Interviewer: The target is a bacterial uracil-DNA glycosylase-like domain-containing protein.

Target sequence: MREYHLIEPVYNKSSKILILGSFPSVKSREANFFYHHPQNRFWKILANIYNTELPETIIEKKEFLINQHIAVWDVIASCEIKGSSDSSITNVEVNDLKKIIDQSQITHIYTNGNLADRLYHRYFDEIIDLPVTKLPSSSPANASYSLTKLISFWKEIKSL

Starting minibinder: QEPVYYFENGRLVFVPDFVARRVELRRMRRQGLLSYDEAVDLDAAFEQIMLGQLDEEDRKAAQ

Predicted structure:
């Protein structure tokens, strides 16, 4: 079965950084918006760093990102997920990251977690010439990182 | 090998490795979304499969 990334990237011509994930979580795909799982710390991290109230609605989250000049997308546009006991992921197609970079002021890419970083370097190292920094994953699966610890690493995104 | 997911009307529907659980998944779909813990487990599985495949591809490219 082919899985598609149907969530439109959040960006505009004034975006300065790109926060890049690998592929939207199950809950994000259900809601058709980024980082929607309530245990994902992405929005709590950003609200803390930028000293704002936690955005709750999709509209508030979009407005927050645009107002702070933050673009959000993922590496994978679509892939096939196969298997039962021997699951595999094949026929990976990636998003056109260069398109949104060329339509904005993005000068730095931040990969959210190890998989996003591995995928970025595999598909984009030879075609995008921007600095990239790996951030510890905001995902609830990253249990070794407390919210406080995540914030300390993620504060780097404001240095631009 | 059976697919793990499929789209129906723009919604992600799981068909995990158990045809026998197909009726339960259809019931869950009609009554709401997957639990948060189930979603975390599936997202973690996706990541582990992808990382393992990237490691395998890197190993093959070094041959």
């Amino acid at each position: 079965m082919r899985e598609y990334h149907l969530i439109e990237p959040v960006y505009n011509k004034s975006s300065k950084i790109l926060i890049l994930g690998s592929f939207p979580s199950v809950k994000s795909r259900e809601a058709n918006f980024f980082y929607h799982h309530p245990q994902n710390r992405f929005w709590k991290i950003l609200a803390n760093i930028y000293n704002t109230e936690l955005p709750e609605t999709i509209i508030e989250k979009k407005e927050f990102l645009i107002n702070q000049h933050i673009a959000v997308w993922d590496v994978i546009a679509s892939c096939e997920i196969k298997g039962s006991s021997d699951s595999s992921i094949t026929n990976v197609e990636v998003n056109d990251l260069k398109k949104i970079i060329d339509q904005s002021q993005i000068t730095h890419i931040y990969t959210n977690g190890n998989l996003a970083d591995r995928l970025y370097h595999r598909y984009f190292d030879e075609i995008i010439d921007l600095p990239v920094t790996k951030l510890p994953s905001s995902s609830p699966a990253n249990a070794s990182y407390s919210l406080t610890k995540l914030i300390s690493f993620w504060k780097e995104i404001k240095s631009l | 090998q059976e697919p793990v997911y499929y789209f129906e009307n723009g919604r992600l529907v799981f068909v995990p490795d158990f045809v026998a659980r197909r009726v339960e998944l259809r019931r869950m779909r009609r009554q709401g979304l997957l639990s948060y813990d189930e979603a975390v487990d599936l997202d973690a599985a996706f990541e582990q499969i992808m990382l393992g495949q990237l490691d395998e591809e890197d190993r093959k490219a070094a041959q």

All structures and binding effects here are computed predictions, not measurements.

What does Y36->D do in the binder's second helix?

Designer: The starting design has no reliable placement on the target, so Y36 has no contacts to describe. With aspartate the design ranks better, and the change is kept. D36 forms a salt bridge with the target's K27, makes a backbone hydrogen bond to H37, and rests against H37 and P38. The charge pairing probably helps locate the helix.

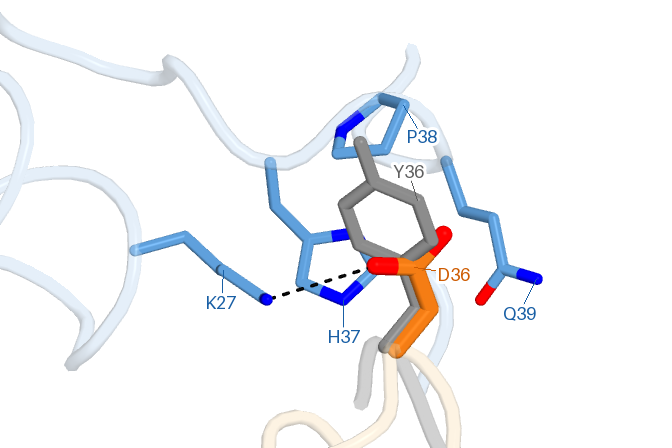
Y36->D, with the old side chain gray, the new one orange, and target residues K27, H37, P38 and Q39 blue. In every panel, a dashed line is a polar contact in that particular model; some don't hold up in repeat predictions, and the text doesn't count them.

Interviewer: Further along that helix, what about L54->G?

Designer: L54 lies against the target's R118 and L119. Predicted affinity is far lower with glycine, and the binder has no dependable position. Glycine removes the hydrophobic side chain and tends to loosen helices, and either could matter.

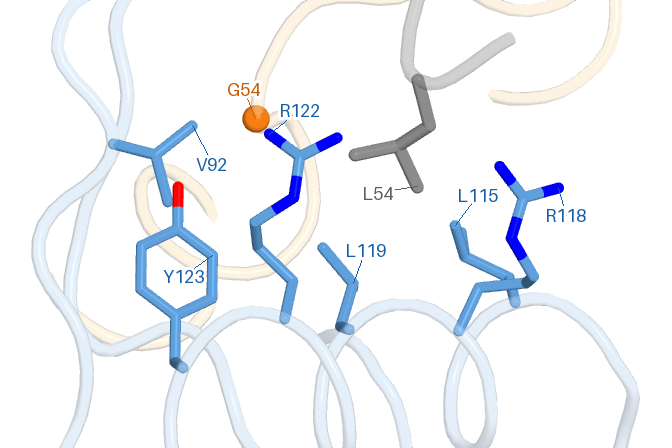
L54->G laid onto the earlier pose, near target residues including L115, R118, L119 and R122.

Interviewer: And D43->A, in the middle of the same helix?

Designer: D43 touches the target's S25 and hydrogen-bonds to the backbone of V26. Alanine ranks worse, leaving the binding mode uncertain. A methyl side chain cannot make that hydrogen bond, which may account for the loss.

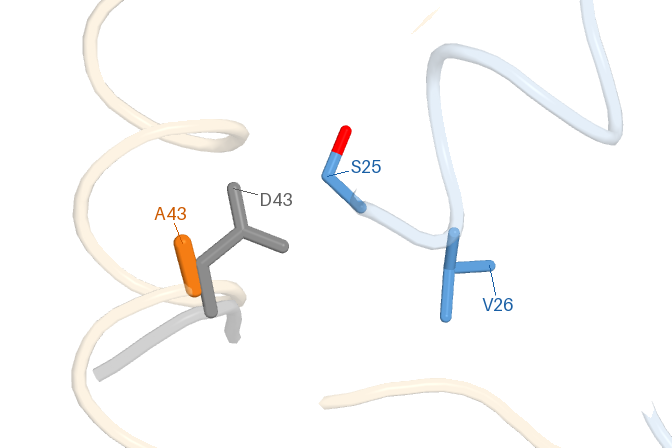
D43->A beside target residues S25 and V26.

Interviewer: How does L54->Q fare?

Designer: Replacing the leucine beside the target's R118 and L119 is again predicted to destabilize the complex greatly, and no clear arrangement emerges. Glutamine suits helices, so the loss of hydrophobic contact looks like the problem it shares with glycine.

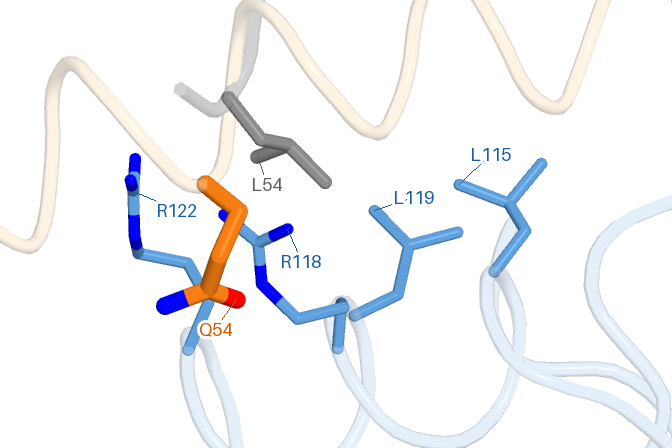
L54->Q laid onto the earlier pose, with target residues L115, R118, L119 and R122.

Interviewer: What happens with M50->L, one turn earlier?

Designer: M50 sits against the target's I89 and L115. The modelled interface improves, so L50 joins D36 in the best design so far. Leucine keeps both contacts and adds L119, suggesting that its branched shape fits this hydrophobic patch better. The binder also shifts: its R26 gains a salt bridge with the target's D86, while D36 stops resting against the target's H37.

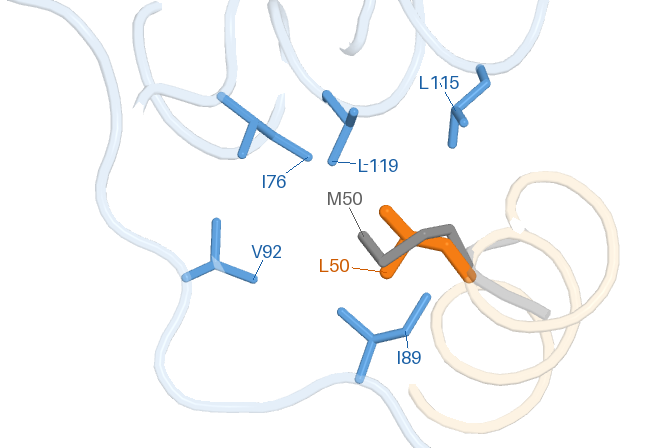
M50->L among target residues I76, I89, V92, L115 and L119.

Interviewer: From that design, what does L54->P do?

Designer: L54 now touches the target's R122 as well as R118 and L119. Proline ranks far worse, with no trustworthy placement. It probably distorts the helix in addition to giving up leucine's reach.

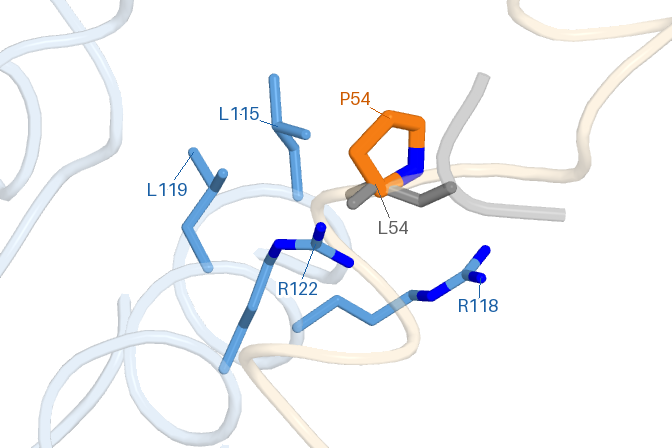
L54->P laid onto the earlier pose, with target residues L115, R118, L119 and R122.

Interviewer: What about L34->M, in the loop between the binder's helices?

Designer: L34 only grazes the target's V26 and K27. Predicted affinity is lower with methionine, which grazes the same pair. The binder's R26 loses its bridge to the target's D86, and D36 settles back against the target's H37. The contacts at position 34 itself don't explain the result.

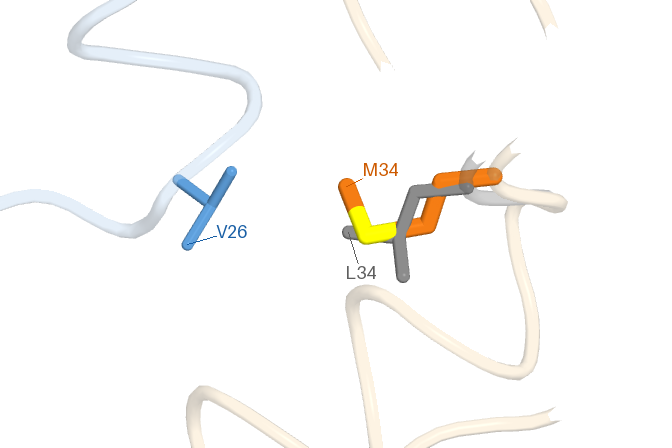
L34->M near target residue V26.

Interviewer: Back on the second helix, how does L51->D turn out?

Designer: L51 leans on the target's L115. The modelled interface deteriorates sharply, and the binder's position becomes uncertain. Putting a charge against leucine likely costs aspartate its surrounding water and offers little in return.

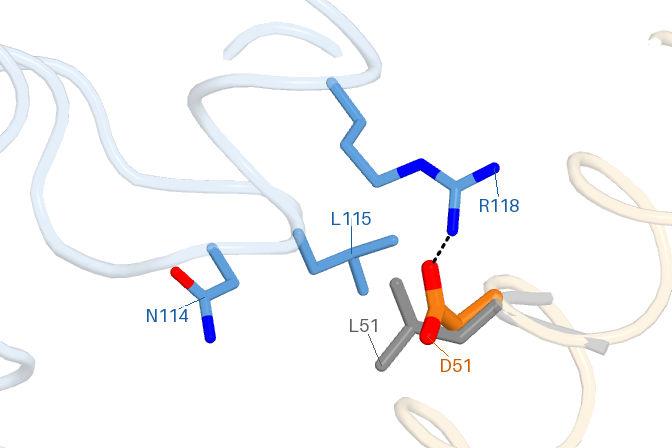
L51->D with target residues N114, L115 and R118.

Interviewer: Suppose D36->Y restores the original residue?

Designer: D36 has its salt bridge to the target's K27 and its backbone hydrogen bond to H37. The reversal ranks worse. Tyrosine keeps the backbone bond and touches K27, H37 and P38, but cannot pair charges. The binder shifts, gaining contacts through L34, A39 and I49, while its R26 and D37 lose their links to the target's D86 and Q39. Both trials at position 36 suggest that charge is worth more here than bulk.

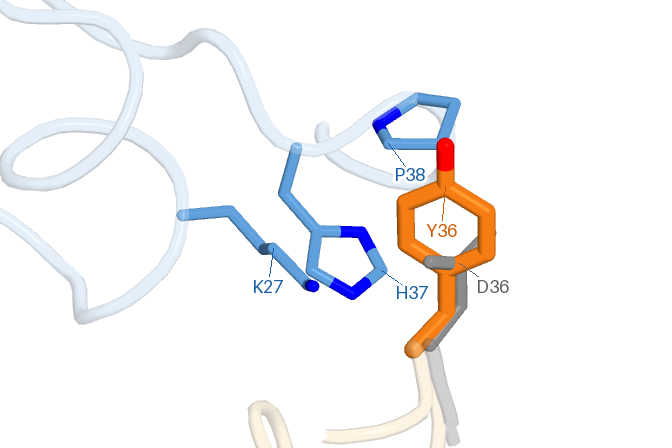
D36->Y beside target residues K27, H37 and P38.

Interviewer: What comes of E47->N?

Designer: E47, on the second helix, lies against the target's L115. Predicted affinity falls a long way, and no reliable complex results. Asparagine is shorter and less comfortable in helices, so lost reach or a weaker helix could be responsible.

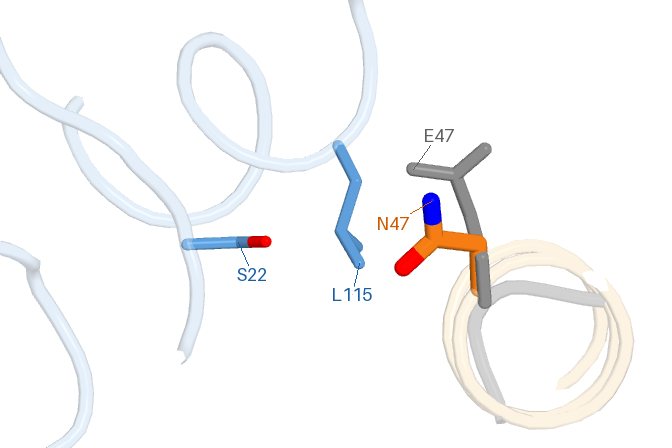
E47->N with target residues S22 and L115.

Interviewer: And E57->S, toward that helix's end?

Designer: E57 makes a salt bridge with the target's R122. Serine is predicted to destabilize the complex severely, leaving the docking unresolved. A short, neutral side chain presumably cannot replace that attraction.

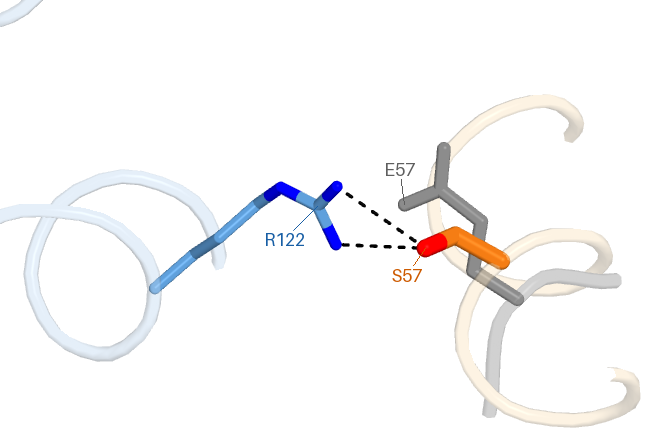
E57->S near target residue R122.

Interviewer: How about A39->M, near the helix's beginning?

Designer: A39 sits against the target's K27. This variant ranks far worse and cannot be placed with confidence. There may be room for only a small side chain where the helix approaches the target so closely.

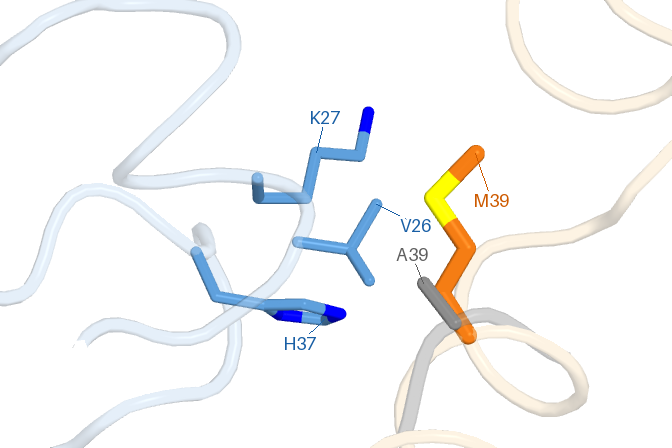
A39->M with target residues V26, K27 and H37.

Interviewer: On the binder's first helix, what does R22->K do?

Designer: R22 just brushes the target's D86. The modelled interface deteriorates. Lysine finds no consistent partner, and the binder's R26 and D37 lose their bonds to the target's D86 and Q39, although its L34 and D36 gain contacts. Positive charge alone seems to offer little at position 22.

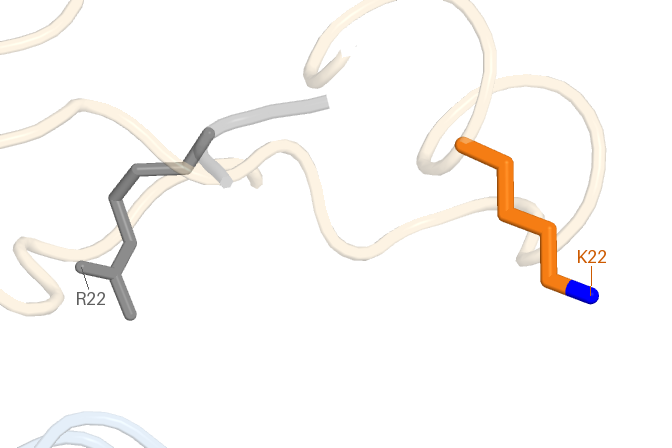
R22->K with the old binder laid onto the new pose and no target residue close enough to draw.

Interviewer: And the same swap further along, R29->K?

Designer: The binder's R29 touches the target's V26 and lies near the target's own R29, a like charge. Lysine gives lower predicted affinity. It holds no steady contact, the binder shifts, and the bonds to the target's D86 and Q39 go again. Arginine's longer reach may outweigh the nearby repulsion.

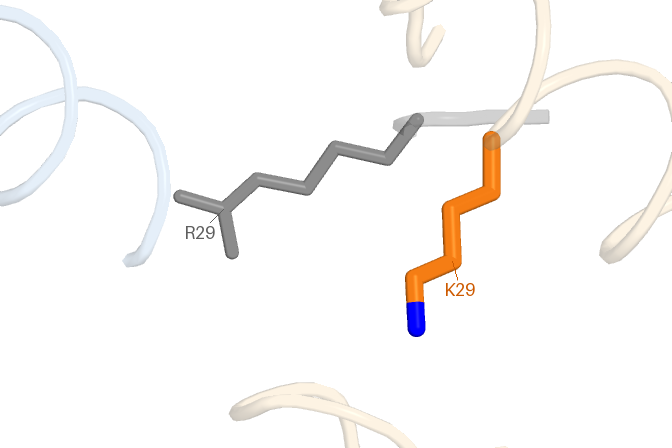
R29->K with the old binder laid onto the new pose and no target residue near enough to show.

Interviewer: Returning to the second helix, what about D43->N?

Designer: D43 rests against the target's S25 and V26 and hydrogen-bonds to the V26 backbone. Asparagine ranks far worse, with no well-defined binding mode. Since it is nearly the same size and alanine also loses ground, the carboxylate probably matters, as a strong hydrogen-bond acceptor.

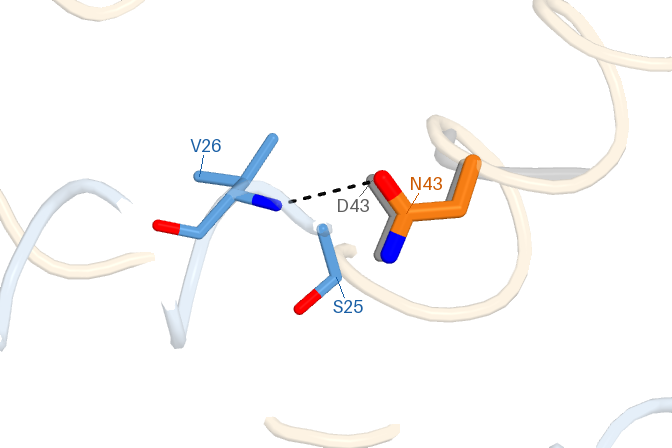
D43->N beside target residues S25 and V26.

Interviewer: What follows from D55->Q on that helix?

Designer: D55 pairs with the target's R118 in a salt bridge. The modelled interface deteriorates badly, and the placement becomes unreliable. Glutamine can hydrogen-bond but is neutral, which points to the missing charge.

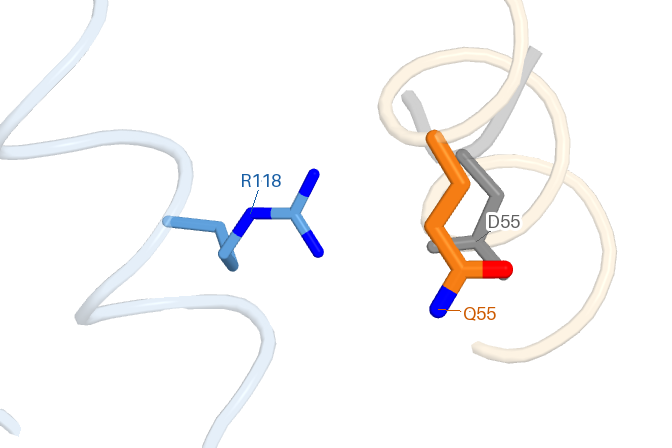
D55->Q near target residue R118.

Interviewer: How does I49->F compare?

Designer: I49, also on the second helix, contacts the target's I89. Predicted affinity is much lower, and no convincing arrangement remains. The larger, rigid ring may not fit where isoleucine does.

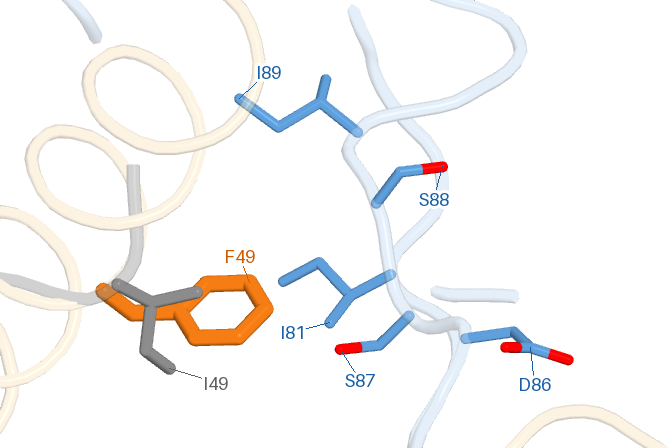
I49->F with target residues I81, D86, S87, S88 and I89.

Interviewer: What about E57->D?

Designer: E57's partner is still the target's R122. The change is predicted to destabilize the complex, though less than serine. Aspartate keeps the salt bridge and also lies against R122. Retaining the charge probably limits the damage, but the contacts don't show why glutamate is preferred.

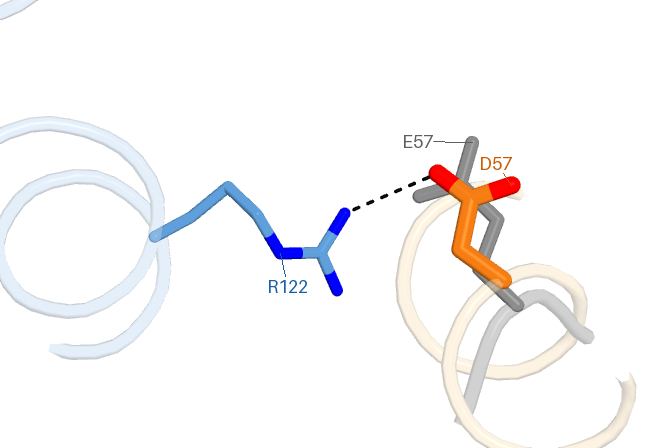
E57->D near target residue R122.

Interviewer: And R22->F, on the first helix?

Designer: R22 has only its glancing contact with the target's D86. Phenylalanine ranks far better and is kept. Its ring settles against the target's I81 and S87. The binder's R26 gives up the target's D86 and meets I81, while the binder's R29 gains a salt bridge with the target's E3. Covering hydrophobic I81 probably supplies what neither arginine nor lysine does here, and the D86 bridge appears dispensable.

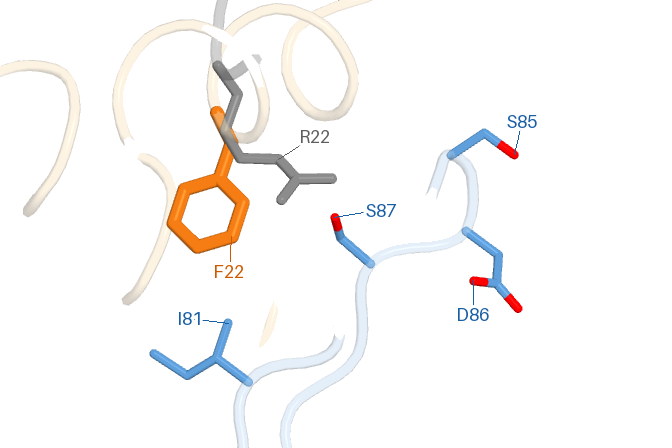
R22->F with target residues I81, S85, D86 and S87.

Interviewer: Which design is best overall?

Designer: The one carrying Y36->D, M50->L and R22->F. It ranks far better than the start, and its interface is predicted with confidence.

Final sequence: QEPVYYFENGRLVFVPDFVARFVELRRMRRQGLLSDDEAVDLDAAFEQILLGQLDEEDRKAAQ

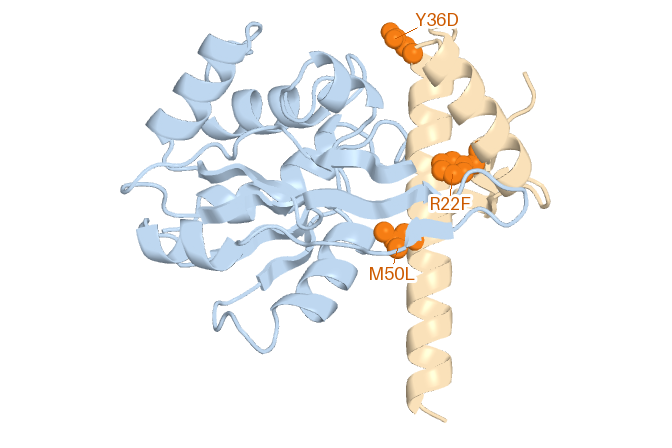
The final complex, with the target pale blue, the binder pale orange, and side chains that differ from the start as orange spheres.

Interviewer: So what does this target want from a binder?

Designer: The predictions favor a helix with a hydrophobic middle and acidic anchors toward both ends. Leucines at binder positions 50, 51 and 54 cover the target's I89, L115 and L119, helped by I49 and E47. The binder's F46 meets the target's F23, C79, I81 and I89, though no trial tests it.

Among the anchors, the binder's D36 pairs with the target's K27, D55 and the untested D58 with R118, and E57 with R122, where glutamate is preferred to aspartate. The binder's D43 holds the target's backbone at V26. On the first helix, the models favor phenylalanine at 22 against the target's I81, with arginines at 26 and 29 reaching its E3.

They disfavor neutralizing the tested acids, putting polar residues at 51 or 54, placing glycine or proline at 54, and adding bulk at 39 or 49. Even similar side chains deserve caution, since lysine at 22 or 29, methionine at 34 and asparagine at 43 all lower predicted affinity.